# Minibinder design against a Gfo/Idh/MocA family oxidoreductase from Bacillota

Target sequence: MEVIIMNVGFIGAGKVGCSFGKYFQEHKIQVTGFYSKSEDSSLAASNFTSSKQYLNLRELVDENDTIFITTPDGQIQEVWQKIKNYQIKNKLICHCSGAISSDIFSNIQDYGAYGYSVHPMFSISDKYNSYKKLKKSFIT

Starting binder sequence: QRRAAGRKIYRLDIYPNAAGLEAATPEERERVFRKTLALAKALAAIVRAMAADDDDDPDVVVYIHLFPDGPPVEPEVQ

A model of the two together, with the target as the first chain:
């Protein structure tokens, strides 16, 4: 069957992961859920997106054809070193760092997967969020 | 007040791993490319939605870098 099927799982459950998850759902991309070292973070993300909290990283990888890594830059290589040993053939593996190329997915061709670096450069949203945080702190 | 610093351009850069694509069959490349376009469209909509707080009609430019040495591809997203 030549139907293009896209299920997205997120490794990383911070603001970036939650935002991408919600907007992907709004554009009819299925988001299955979130994994994070912090179970509080992945629970909050899964509740926000009405998706699965993955407590097992291999399960997230097995269930998804697209893996989005939204962890901090320093953790991306560690995530790759773990998941490359799973069954990742034909999967898309993405990260969102502007400082790191897709070459961080070392030898990805040997695993039959495809690496991407996705750099959504926002100059305005940080200022908007900072304004709201500043206003909130003055209230307390 | 709409645009304090003139017209704002919001960028989305997508870099495929060239070595993985070079090893892929033509069928795999086309499938991967179609998935990449679907992701690019969703991400461009995210950028546009987030930018709309500051602009009624934000410009979103999407760059898909199919080759590390070549110019990026700019699909129309508006």
């Amino acid at each position: 069957m030549e139907v293009i099927i896209m299920n997205v799982g997120f490794i990383g459950a911070g603001k970036v992961g939650c935002s991408f998850g919600k907007y992907f759902q709004e554009h009819k991309i299925q988001v299955t859920g979130f994994y994070s070292k912090s179970e509080d973070s992945s629970l909050a993300a899964s509740n926000f997106t009405s998706s699965k909290q993955y407590l097992n990283l291999r399960e997230l990888v097995d269930e998804n054809d697209t893996i989005f890594i939204t962890t901090p830059d320093g953790q991306i290589q560690e995530v790759w070193q773990k998941i490359k040993n799973y069954q990742i053939k034909n999967k898309l593996i993405c990260h969102c760092s502007g400082a790191i190329s897709s070459d961080i997915f070392s030898n990805i061709q040997d695993y039959g997967a495809y690496g991407y670096s996705v750099h959504p450069m926002f100059s305005i949203s940080d200022k908007y969020n900072s304004y709201k945080k500043l206003k909130k702190s003055f209230i307390t | 007040q709409r645009r304090a610093a003139g017209r704002k351009i919001y960028r989305l850069d997508i870099y495929p791993n060239a070595a993985g694509l070079e090893a892929a069959t033509p069928e795999e490349r086309e499938r991967v490319f179609r998935k990449t376009l679907a992701l690019a469209k969703a991400l461009a909509a995210i950028v546009r939605a987030m930018a709309a707080d500051d602009d009624d009609d934000p410009d979103v430019v999407v760059y898909i870098h199919l080759f590390p040495d070549g110019p990026p591809v700019e699909p129309e997203v508006q």

All structures and outcomes below were computed, and none rests on a binding measurement.

## Design 1: E28Q

Versus the parent sequence, the E28Q variant was predicted to bind about equally well. Glu28, in the binder's second helix, had hydrogen-bonded to target Tyr114, whereas the uncharged Gln28 only grazed Tyr114 and Asn90. That hydrogen bond apparently contributed little, and the parent was kept.

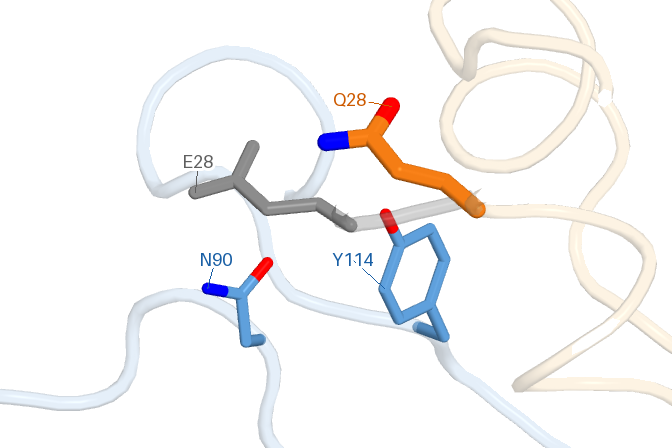
E28Q beside target Asn90 and Tyr114, with the old side chain in gray, the new one in orange and target residues in blue. Dashes in these pictures mark polar contacts in a single prediction; the text follows the consensus of the predictions, so the two can differ.

## Design 2: I14K, L39E, A42S

Changing I14K, L39E and A42S together made the predicted hold on the target far looser. In the binder's first strand, Ile14 had packed against target Tyr116 and Val118. In its second helix, Leu39 had contacted target Met6, Phe24 and Phe68, and Ala42 had met Phe24 and His27.

The variant could not be placed reliably, so its contacts were unknown. Burying two charges in a largely nonpolar surface was a plausible cause, though no single substitution could be blamed. The parent was kept.

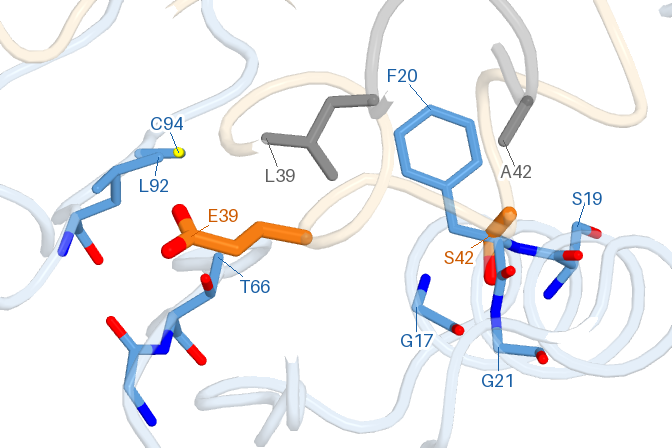
L39E and A42S laid onto the parent's pose, near target residues including Phe20, Thr66, Leu92 and Cys94.

## Design 3: R11K, L12G, K35E

With R11K, L12G and K35E present, the binder's hold was expected to loosen. On the binder's first strand, Arg11 had paired its backbone with target Met121, and Leu12 had rested on target Pro120. Binder Lys35, in the second helix, had packed against target Met6 and Leu92 and formed a salt bridge with Asp65.

No dependable pose emerged. Glycine removes a packing side chain and makes a strand more flexible, while glutamate could repel Asp65, so either may have contributed. None of the substitutions was retained.

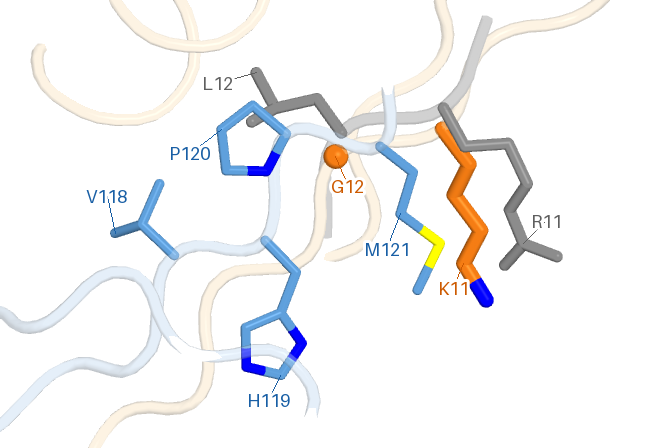
R11K and L12G laid onto the parent's pose, beside target Val118, His119, Pro120 and Met121.

## Design 4: R11I, M50L

Predicted affinity after R11I and M50L stood below that of the parent sequence. Binder Ile11 lost the backbone hydrogen bond that Arg11 had made with target Met121 and only brushed Met121 and His119. In the second helix, Leu50 kept methionine's contact with target Phe122 and also reached Ile124 and Ser130. The extra packing may not have made up for poorer strand pairing, but the two effects were not separated. Both substitutions were dropped.

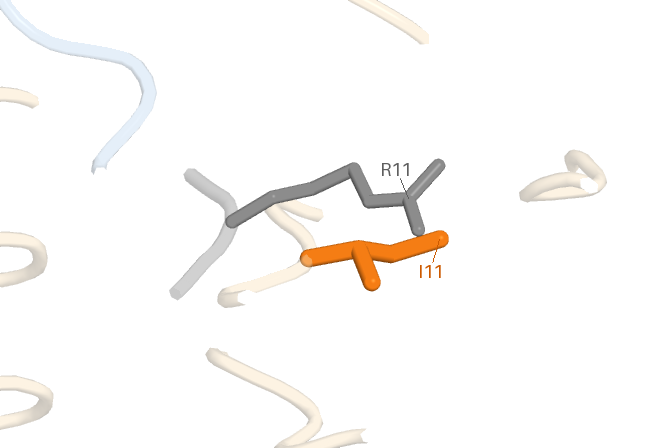
R11I with the old binder laid onto the new pose, and no target residue close enough to be drawn.

## Design 5: I14Q

As a result of I14Q, predicted affinity decreased. Binder Ile14 had lain against target Tyr116 and Val118, and the glutamine variant had no trustworthy pose. This single substitution suggested that the site needed a nonpolar side chain, since an amide is costly to bury without hydrogen-bond partners. The same reasoning fitted the lysine in design 2. Ile14 stayed.

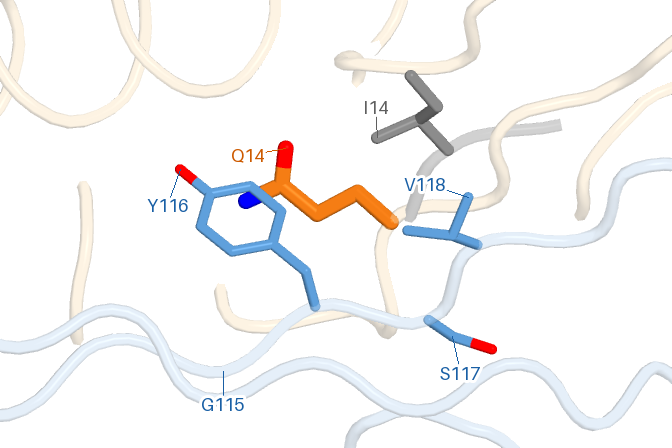
I14Q laid onto the parent's pose, next to target Gly115, Tyr116, Ser117 and Val118.

## Design 6: P16Y

Compared with the parent sequence, the P16Y variant was modelled as an equally good binder. Pro16, at the end of the binder's first strand, had packed on target Tyr116, and the larger tyrosine reached Tyr114 as well. Binder Ala38 picked up target Ile4, but binder Ala24 lost target Tyr114 and binder Val32 lost Tyr116. The ring seemed to redistribute packing without a net benefit, and Pro16 was kept.

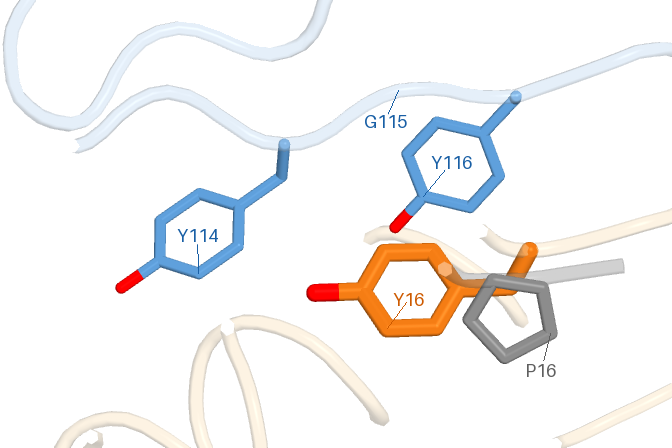
P16Y with the old binder laid onto the new pose, beside target Tyr114, Gly115 and Tyr116.

## Design 7: L12Y

The change was L12Y, and its computed effect was a looser hold. Binder Leu12 had packed against target Pro120, close to the backbone hydrogen bonds joining the two proteins. With tyrosine, the binding pose was uncertain. The bulky ring may have crowded this junction, whereas the glycine in design 3 would have left it underfilled. Leu12 was retained.

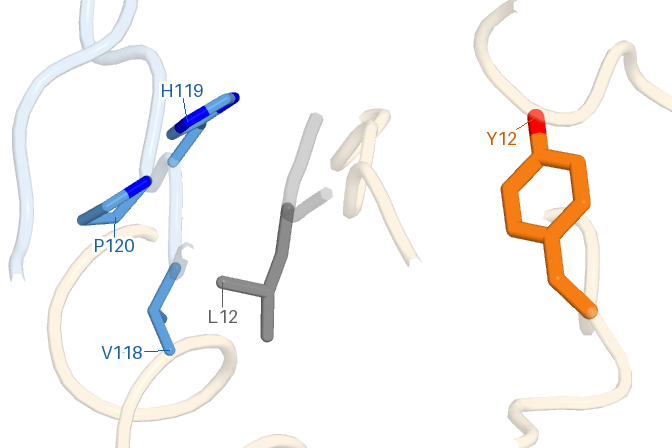
L12Y laid onto the parent's pose, near target Val118, His119 and Pro120.

## Design 8: Y15M, L21I, A42T

With Y15M, L21I and A42T in place, the hold was predicted to stay about the same. Binder Met15 lost tyrosine's packing on target His119, but kept the backbone pairing with Ser117 and added a backbone hydrogen bond to Ser102. In the first helix, Ile21 only skimmed target Tyr114, which Leu21 had packed against. Binder Thr42 kept target Phe24 and exchanged His27 for Ile29.

The pose shifted, separating binder Val32 from target Tyr116 and binder Ile46 from target Phe20. Position 15 appeared tolerant, perhaps because its pairing used the backbone. The parent was unchanged.

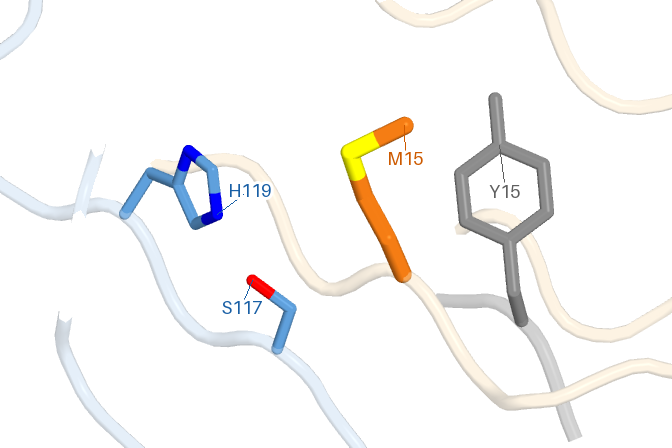
Y15M beside target Ser117 and His119.

## Design 9: D59E

Affinity after D59E was predicted to stand above that of the parent sequence. Position 59 lay in the binder's second strand, and neither acid touched the target consistently.

The pose nevertheless moved. Binder Asn17 gained packing on target Ser102 and a hydrogen bond to the backbone of Phe105, and binder Lys35 traded target Met6 for Tyr114. Binder Ala24 and Val32 lost their contacts with target Tyr114 and Tyr116, respectively. The effect was presumably indirect, and the contacts did not explain how it arose. This variant became the parent sequence.

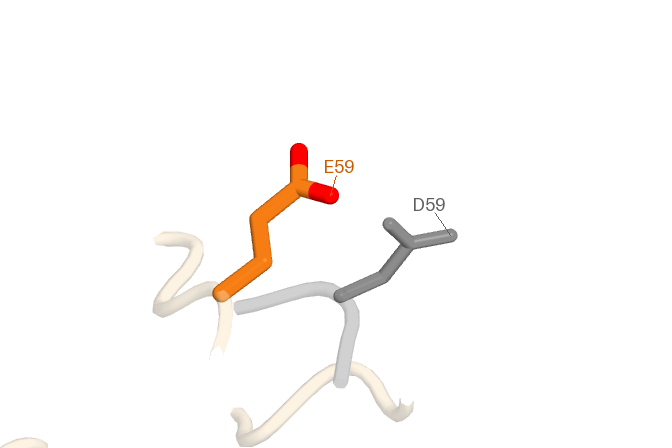
D59E, with no target residue close enough to be drawn.

## Design 10: D13E, K35E

As a result of D13E and K35E, computed affinity fell. In the binder's first strand, Glu13 preserved the backbone pairing with target His119. Binder Lys35 had packed on target Leu92 and Tyr114, whereas Glu35 contacted Met6.

The binder shifted, gaining contacts with target Gln109 and Tyr114 through other residues but losing some with Ser102, Tyr116 and Cys94. Charge reversal at position 35 was a suspect, as in design 3, although it was never tested alone. Neither substitution was kept.

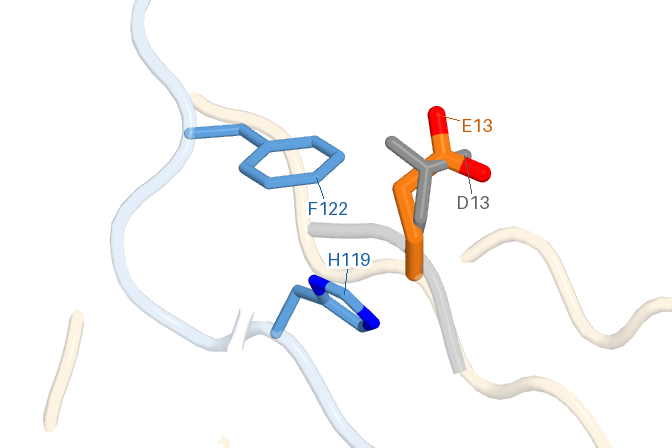
D13E with the old binder laid onto the new pose, near target His119 and Phe122.

## Design 11: I46N

Versus the parent sequence, the I46N variant was predicted to be the weaker binder. Ile46, in the binder's second helix, had packed against target Tyr23 and Phe24. Asn46 contacted Phe20 and Tyr23 and hydrogen-bonded to Ser19. The pose shifted, restoring some of the starting design's packing but costing binder Pro16 and Asn17 their contacts with target Ser102. One new hydrogen bond apparently could not pay for placing a polar group among aromatic rings. Ile46 stayed.

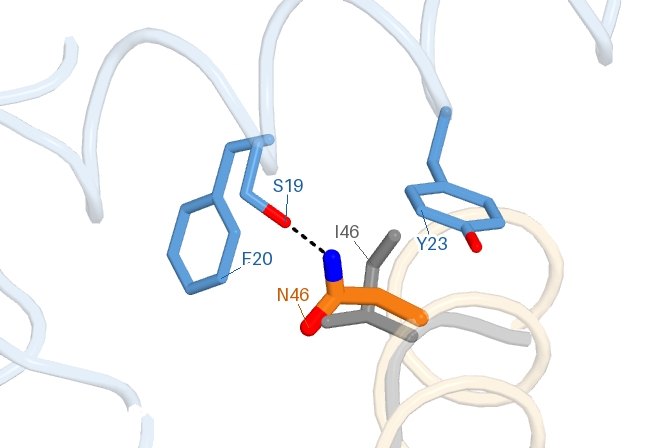
I46N with the old binder laid onto the new pose, beside target Ser19, Phe20 and Tyr23.

## Design 12: L39V

The L39V substitution left the modelled hold far looser. In the parent, binder Leu39 reached target Leu92, Cys94 and Tyr116, while the shorter valine contacted only Met6. The binder moved, and its Asn17 lost target Ser102 and Phe105 while its Lys35 lost target Tyr114. Being nonpolar was evidently not enough at position 39, where the side chain probably also needed the length to fill its pocket. Leu39 was retained.

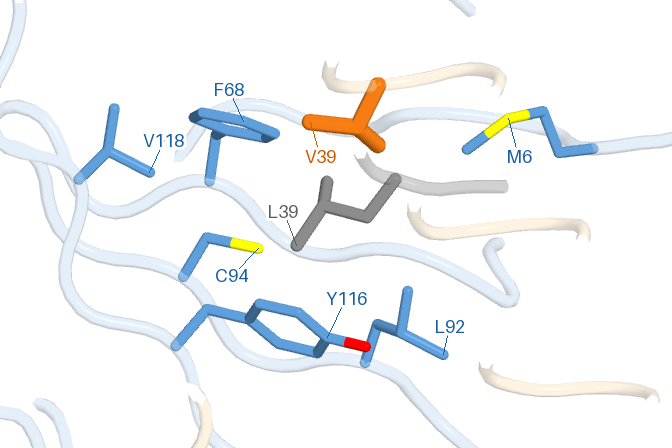
L39V among target Met6, Phe68, Leu92, Cys94, Tyr116 and Val118.

## Design 13: G20S, A42P

With G20S and A42P present, the hold was predicted to tighten greatly. Gly20, in the binder's first helix, had made no lasting target contact, whereas Ser20 hydrogen-bonded to target Gln109. Binder Pro42 packed against target Ile29, which Ala42 had scarcely reached.

Binder Asn17 and the backbones of Ala18 and Ala19 also gained hydrogen bonds to target Asp103, while Asn17 gave up contacts with target Ser102 and binder Lys35 left target Leu92. The new polar network and the snugger packing may both have helped. Proline usually strains a helix, and its own contribution was not isolated. Both substitutions entered the parent sequence.

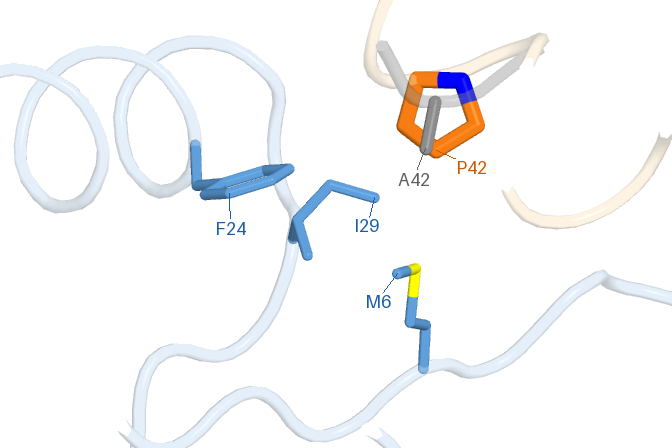
A42P near target Met6, Phe24 and Ile29.

## Design 14: I9R, L39I, I46L

Predicted affinity after I9R, L39I and I46L stood level with that of the parent sequence. Ile9, in the binder's first strand, had only grazed target residues 122 to 124, and Arg9 made no stable contact. Binder Ile39 kept target Tyr116 but lost Phe68, Leu92 and Cys94. Binder Leu46 kept target Tyr23 and exchanged Phe24 for Phe20, which binder Leu43 now touched too.

Isoleucine branches like valine but matches leucine in size, so its tolerance here suggested that size mattered more than branching at position 39. The parent was kept.

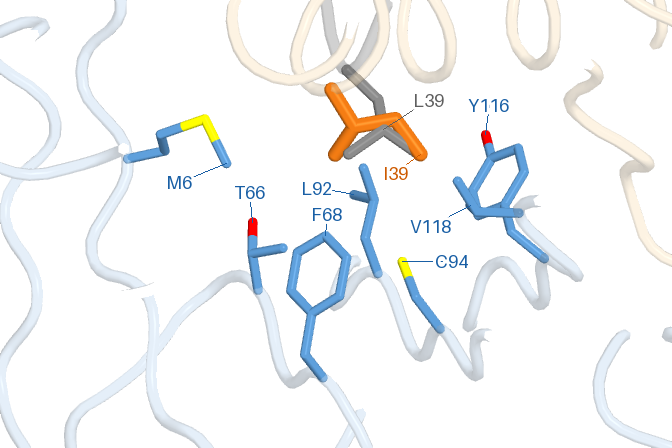
L39I among target residues including Phe68, Leu92, Cys94 and Tyr116.

## Design 15: Y15E, E28Q, T36L

As a result of Y15E, E28Q and T36L, predicted affinity increased. Binder Glu15 kept the backbone pairing with target Ser117 but lost tyrosine's contacts with Ser102 and His119. Binder Glu28 had no persistent contact in this parent, whereas Gln28 packed on and hydrogen-bonded to target Tyr114. In the second helix, Leu36 gave up threonine's hydrogen bonds to target Tyr116 and packed against both Tyr116 and Leu92.

The pose shifted. Binder Asn17 returned from target Asp103 to Ser102 and binder Ala19 met target Gln109, while binder Leu12 and Asp13 lost target Pro120 and His119. Better nonpolar packing at position 36 was a plausible contributor, but credit belonged to the set, and E28Q alone had been neutral in design 1. All three were carried forward.

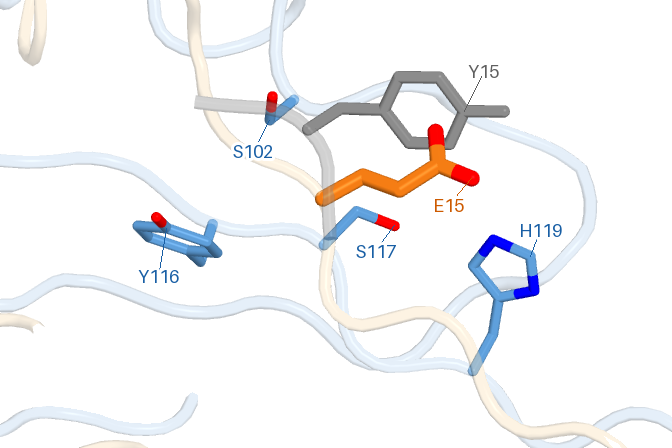
Y15E beside target Ser102, Tyr116, Ser117 and His119.

## Design 16: I46L, A52R, H65Q

Against the parent sequence, the variant with I46L, A52R and H65Q was predicted to bind more weakly. Binder Leu46 packed on target Phe20 and Tyr23, as isoleucine had. Neither residue at position 52, late in the second helix, held a target contact, and Gln65 in the binder's second strand kept the backbone hydrogen bond to target Tyr116.

The first strand gained contacts with target His119, Pro120 and Tyr131, but binder Asp53 lost its salt bridge to target Lys133. The neighbouring Arg52 may have competed for Asp53, though the contacts did not settle the cause. The parent was kept.

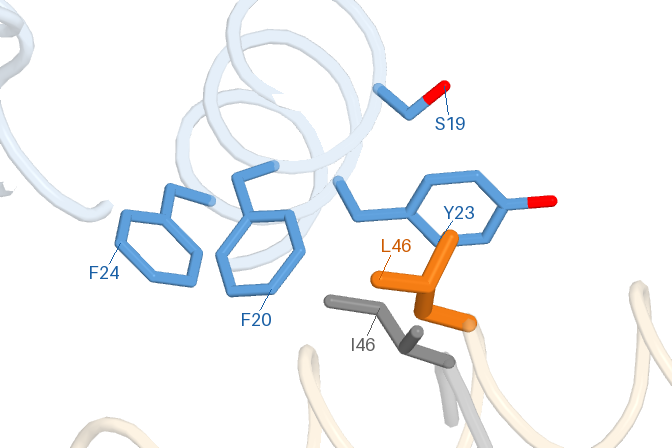
I46L beside target Ser19, Phe20, Tyr23 and Phe24.

## Final design

Design 15 was the best overall, carrying Y15E, G20S, E28Q, T36L, A42P and D59E. Its interface was modelled with confidence, and it was predicted to bind far better than the starting design.

Final binder sequence: QRRAAGRKIYRLDIEPNAASLEAATPEQRERVFRKLLALAKPLAAIVRAMAADDDDDPEVVVYIHLFPDGPPVEPEVQ

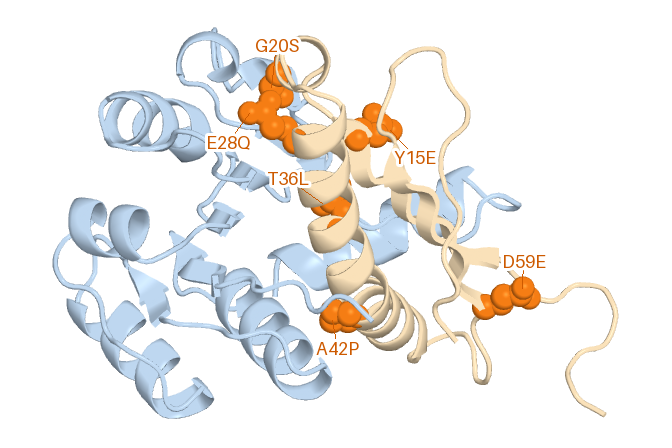
The whole final complex, with the target in pale blue, the binder in pale orange and side chains that differ from the start as orange spheres.

## What the predictions favored

The predictions favored a binder that laid a strand along the target's strand around Tyr116 and covered the adjoining nonpolar surface with a helix. On the strand, binder position 14 called for a nonpolar side chain such as isoleucine against target Tyr116. Position 15 paired with target Ser117 through its backbone and accepted varied side chains. Just beyond, binder Asn17 and Ser20 supplied small polar groups that bonded to the backbones of target Ser102 and Gly115 in the final model.

Along the binder's helix, position 39 favored a leucine-sized hydrophobe, which finally sat against target Met6, Phe24, Ile29 and Phe68. Binder Leu43 and Ile46 covered the aromatic patch of target Phe20, Tyr23 and Phe24, and binder Met50 reached target Pro120, Phe122 and Phe138. Binder Leu36 and Pro42 added packing, although both arrived alongside other substitutions. Binder Lys35 and Asp53 complemented the charges of target Asp65 and Lys133.

The predictions argued against polar side chains at binder positions 14 and 46, a shorter one at 39 and tyrosine at 12. Glutamate at 35 or 39 and glycine at 12 also appeared only in designs predicted to bind more weakly, though always in combination.